Designing a minibinder against PduM

The target is the microcompartment protein PduM from Loigolactobacillus, possibly just one domain of it. Its largely helical site mixes greasy side chains with tyrosines, arginines and acids. How can a small helical binder cover the greasy parts without stranding the polar groups beside them?

Target sequence: MNEELIQQVLARLQKRQQQKIDFFYQSDQPAPSATIYYDYASVTVQNVSIPLIRDLYRMDVSDPWVQWLMTGIGYRVHLTLAVSFKQLDFIPLPMLTAWALKFKTYQQQPIAAFEQTQITRRDLVKLPPKSVVLKTHAQKITMLGQEELVKRQLVLQERSNRTCIWEK

Starting binder, 68 residues: NLSLIELKLILSIAEYIAEENKSFNIEDVIEFVEIGFEIWKAIVGDTEEIDKLKEKYIKKVIEELKKQ

All structures and binding changes here are computed, not measured. Mutations are always in the binder, and each mutant is compared with the reference, the best design so far.

1. Would S12->D make the binder better? Probably, yes. Serine in the first helix rests against target Y38. Aspartate keeps that contact and also reaches target Y75 with a hydrogen bond. A carboxylate is a good acceptor for a tyrosine hydroxyl, which plausibly explains the gain. This mutant becomes the reference.

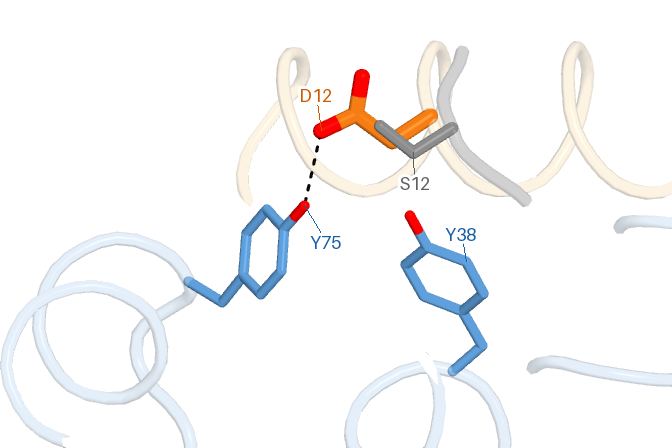
S12->D beside target Y38 and Y75, with the old side chain gray, the new one orange and target residues blue. Dashes in these pictures mark polar contacts in a single prediction; the discussion ignores those that don't recur across predictions.

2. Do A14->Q and I35->A favour or disfavour binding? They are predicted to disfavour it strongly, and the mutant cannot be placed reliably. A14 only grazes target L5 and V9, while I35, in the second helix, lies against target L5 and I6. Glutamine may crowd the first spot, or alanine may leave the second uncovered.

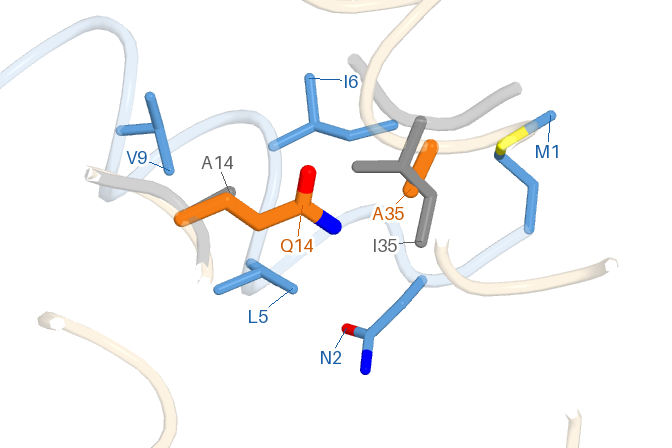
I35->A and A14->Q with target M1, N2, L5, I6 and V9.

3. If we make N1->Y, N25->Q and I39->T, do we lose affinity? No, predicted affinity is about the same, and the reference stays. Neither loop position makes a lasting contact afterwards. Threonine gives up the hold of I39 on target I6, V9 and L10, but binder F32 now meets target L5 and I6, perhaps compensating.

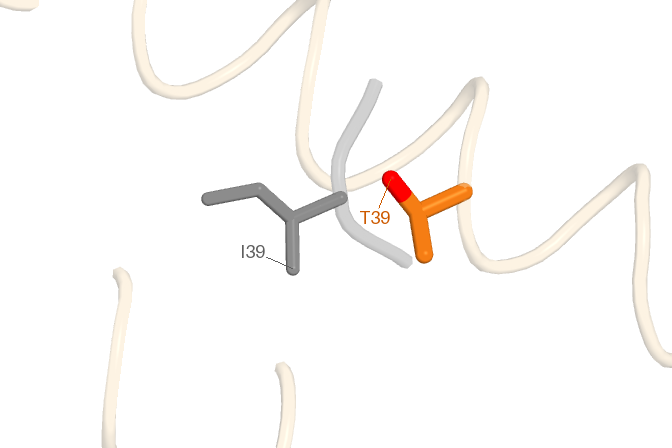
I39->T, with the old binder laid onto the new pose and no target residue close enough to draw.

4. Would F24->M improve the binder? Probably not; it looks far worse, with no dependable binding mode. From its loop, F24 covers target N2, E4, L5 and Q8. Methionine is also hydrophobic, so the loss suggests that the broad, rigid ring matters.

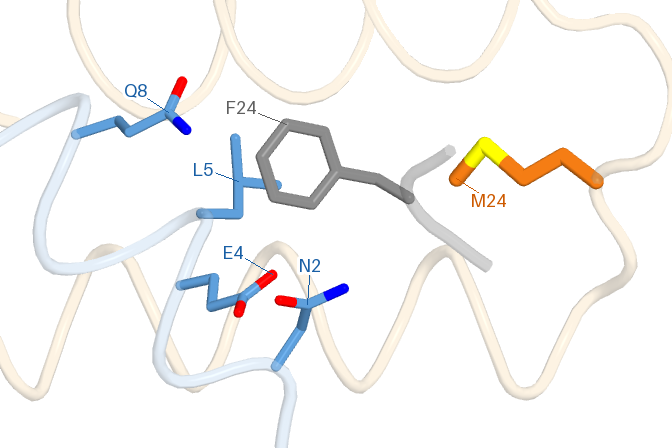
F24->M laid onto the earlier pose, with target N2, E4, L5 and Q8.

5. Does I35->V help or hinder binding? In the model it hinders it severely, leaving the docking uncertain. Valine is just one carbon smaller than the isoleucine that meets target L5 and I6. This position seems to need reach, so I35->A alone might have accounted for the second mutant's decline.

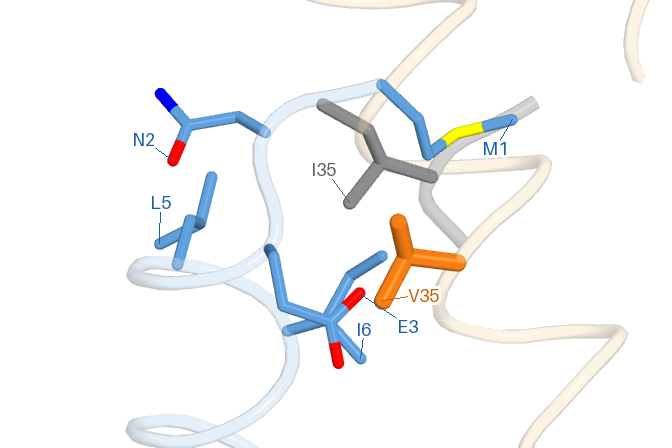
I35->V laid onto the earlier pose, with target M1, N2, E3, L5 and I6.

6. Do D12->E and I26->K cost us affinity? Yes, predicted affinity falls. The longer glutamate hydrogen-bonds to target Y38 and loses target Y75. Lysine gives up the faint touch of I26 on target L5, and binder F24 slips off target E4 and Q8. Keeping the charge at 12 may not be enough, though either mutation could be responsible.

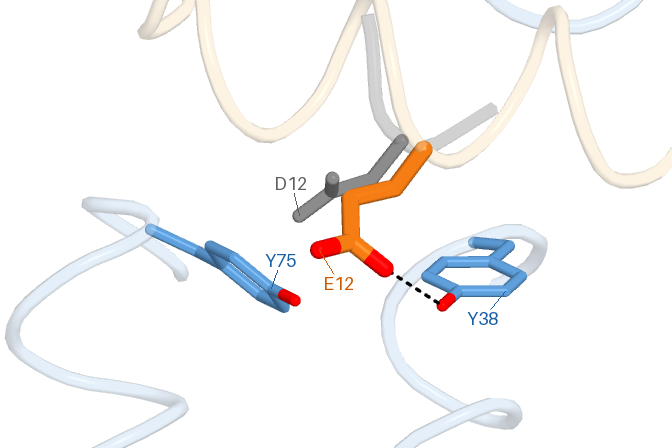
D12->E with target Y38 and Y75.

7. Would E6->W and K8->W make a better binder? Probably not; it looks worse. E6 lies against target R76, and K8 brushes target Y75. Tryptophan at 6 only skims target L13, and the one at 8 finds no steady partner. The rings bury little, and removing an acid beside an arginine may add to the cost.

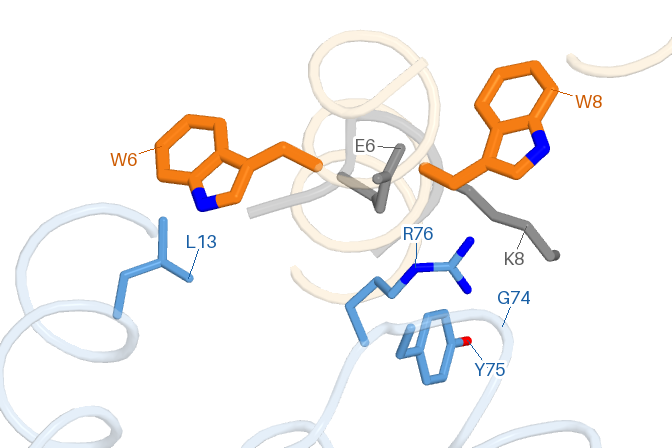
E6->W and K8->W with target L13, G74, Y75 and R76.

8. Do E6->D, D12->E and F24->M favour binding? They are predicted to disfavour it heavily, and no convincing complex forms. The original residues meet target R76, the tyrosine pair and the start of the target's first helix, respectively. F24->M is very damaging alone, so we learn little about the two acids.

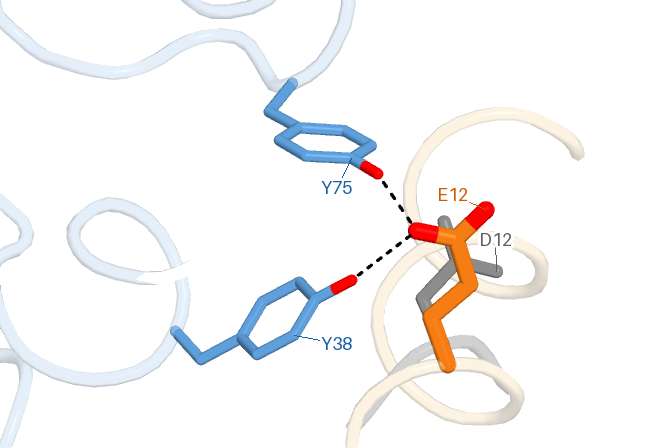
D12->E with target Y38 and Y75.

9. If we make L9->F, do we lose affinity? No, it is expected to hold about level. Leucine in the first helix sits against target Y38 and Y75. Phenylalanine keeps both and adds target L13 and R16, while binder I13 loses target V9. There seems to be room for a ring but no net reward, so the reference keeps leucine.

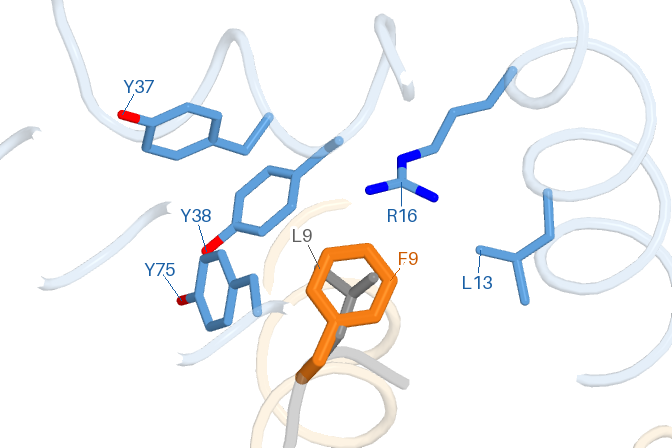
L9->F with target L13, R16, Y37, Y38 and Y75.

10. Would E6->L, D12->K and E34->K improve matters? Probably not; the mutant looks far worse and has no reliable placement. It removes acids beside target R76, Y75 and, more loosely, M1. Lysine cannot accept a hydrogen bond as D12 can, and the added positive charge may suit the target's arginines poorly. We cannot separate these effects.

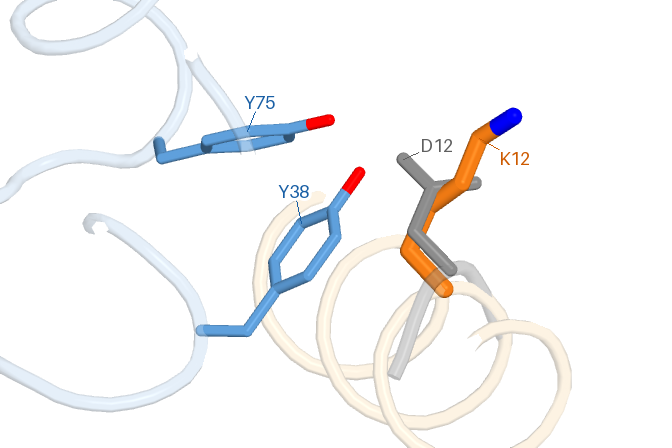
D12->K with target Y38 and Y75.

11. Do D12->N, I26->T and E38->D strengthen or weaken binding? They are predicted to weaken it greatly, leaving the pose unresolved. Asparagine keeps the shape of aspartate but lacks its charge, which may weaken the bond to target Y75. However, I26 near target L5 and E38 against target M1 also shrink, so the cause is uncertain.

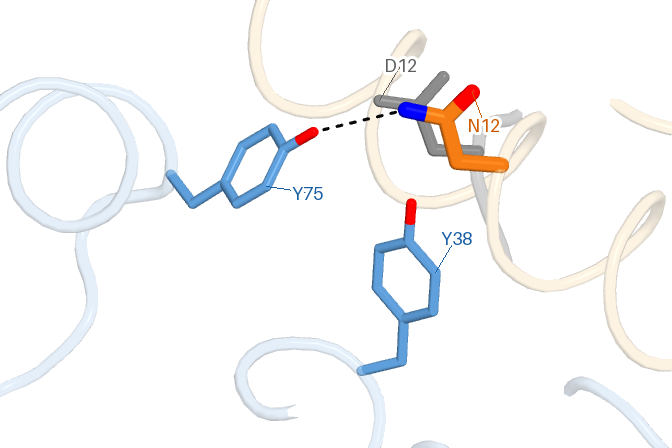
D12->N with target Y38 and Y75.

12. Do we give up affinity with I5->A and I13->V? No, we are predicted to gain it. I5 has no stable contact in the reference, and alanine lightly touches target G74 and R76. Valine at 13 keeps target Y38 but lets go of target V9 and L13. Smaller side chains might let the first helix settle better, but the contacts do not explain the gain. This mutant becomes the reference.

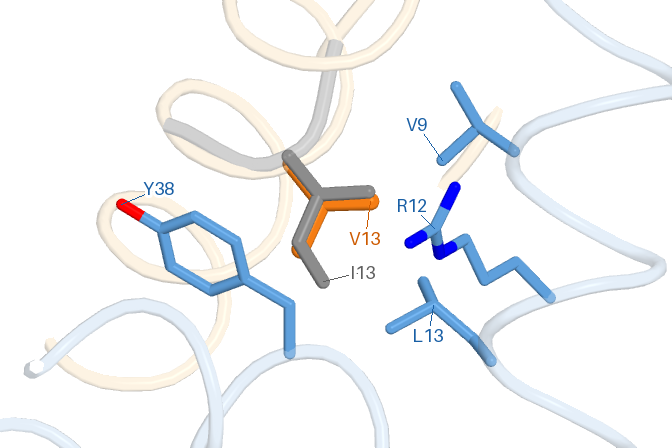
I13->V with target V9, R12, L13 and Y38.

13. Would L9->M, D12->M and V13->K make the binder better? Probably not; it looks far worse, and the model cannot dock it with confidence. All three positions face target Y38 or Y75. Methionine at 12 cannot reproduce the aspartate's hydrogen bond, and lysine at 13 brings charge to a greasy spot. Either could contribute, as could the more flexible side chain at 9.

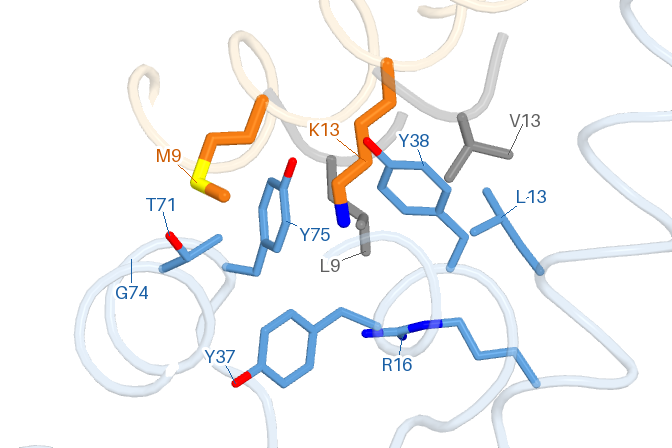
L9->M and V13->K laid onto the earlier pose, with target residues including L13, R16, Y38 and Y75.

14. Do S3->N, A14->V and N21->R favour or disfavour binding? The prediction is that they disfavour it sharply. Position 3 loses a slight touch on target R76, and position 21 still only brushes target Q8. Valine at 14 presses on target V9, while binder F24 loses target E4 and Q8. Extra bulk at 14 may prop the helices apart, consistent with the glutamine mutant, though neither isolates it.

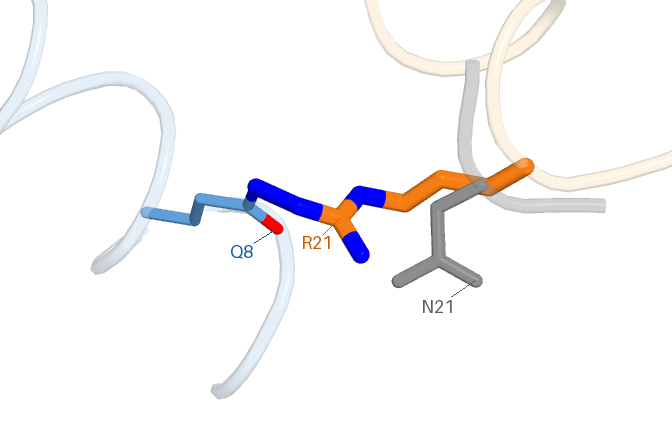
N21->R with target Q8.

15. If we make K8->V and F24->H, does affinity drop? Yes, steeply, in the model. Valine retains only a trace of the contact between K8 and target Y75. Histidine holds none of the target residues that F24 covered. Together with the methionine result, this suggests that position 24 needs a ring that is also nonpolar, though K8->V may share the blame.

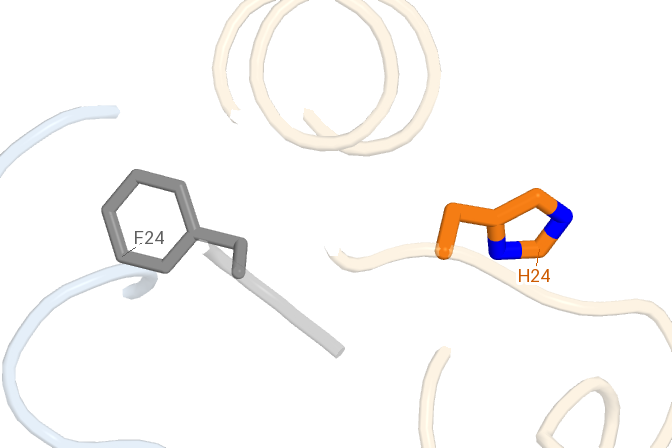
F24->H, with the old binder laid onto the new pose and no target residue close enough to draw.

16. Would S23->K, I35->F and K54->Q improve the binder? Probably, yes. Serine in the loop has no steady partner, whereas lysine forms a salt bridge with target E4. Phenylalanine at 35 trades target I6 for M1, and position 54, in the third helix, stays out of contact. Binder D28 gains a hydrogen bond to target N2, while binder I39 leaves the interface. The salt bridge and larger side chain are both plausible contributors. This mutant becomes the reference.

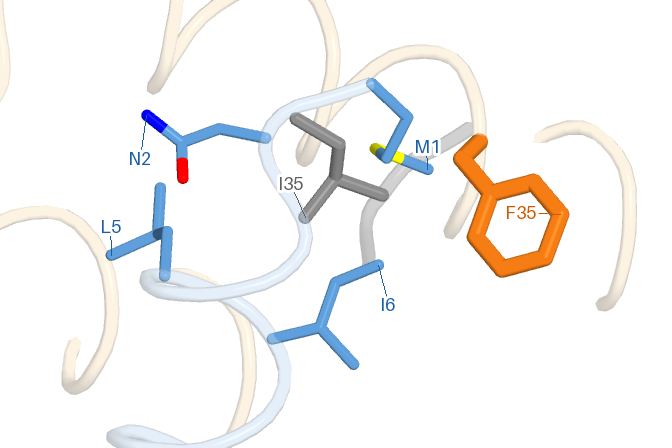
I35->F with target M1, N2, L5 and I6.

That last mutant is the best design overall, predicted to bind far better than the start and with a confidently modelled interface. It carries I5->A, S12->D, I13->V, S23->K, I35->F and K54->Q.

Final binder: NLSLAELKLILDVAEYIAEENKKFNIEDVIEFVEFGFEIWKAIVGDTEEIDKLQEKYIKKVIEELKKQ

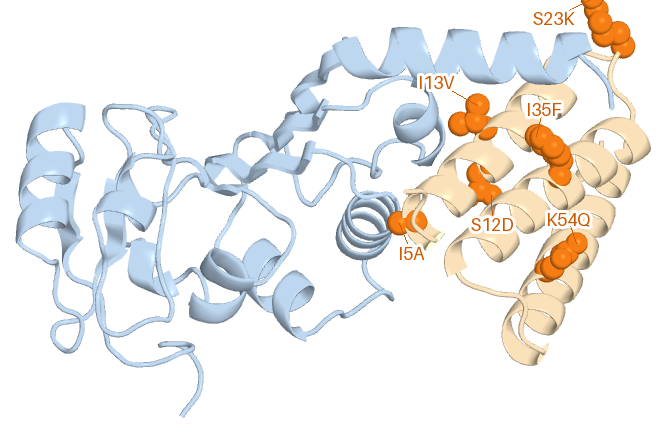
The final complex, with the target pale blue, the binder pale orange and side chains that differ from the start as orange spheres.

So what does this target want? The predictions favour a hydrophobic face on the binder's first helix, with L9, I10, V13, Y16 and I17 covering target L5, V9, L13, Y38 and Y75. Polar partners border it: a short acid at 12 for target Y75, E20 for target R12, K23 for target E4 and D28 for target N2. Near the start of the target chain, they favour phenylalanine at 24 and large nonpolar side chains at 32 and 35.

The predictions argue against replacing F24 or shrinking position 35. Less certainly, since these mutations come in groups, they also discourage replacing D12, enlarging A14, putting lysine at 13 or adding tryptophans at 6 and 8. Extra contacts alone, as with L9->F, need not improve predicted binding.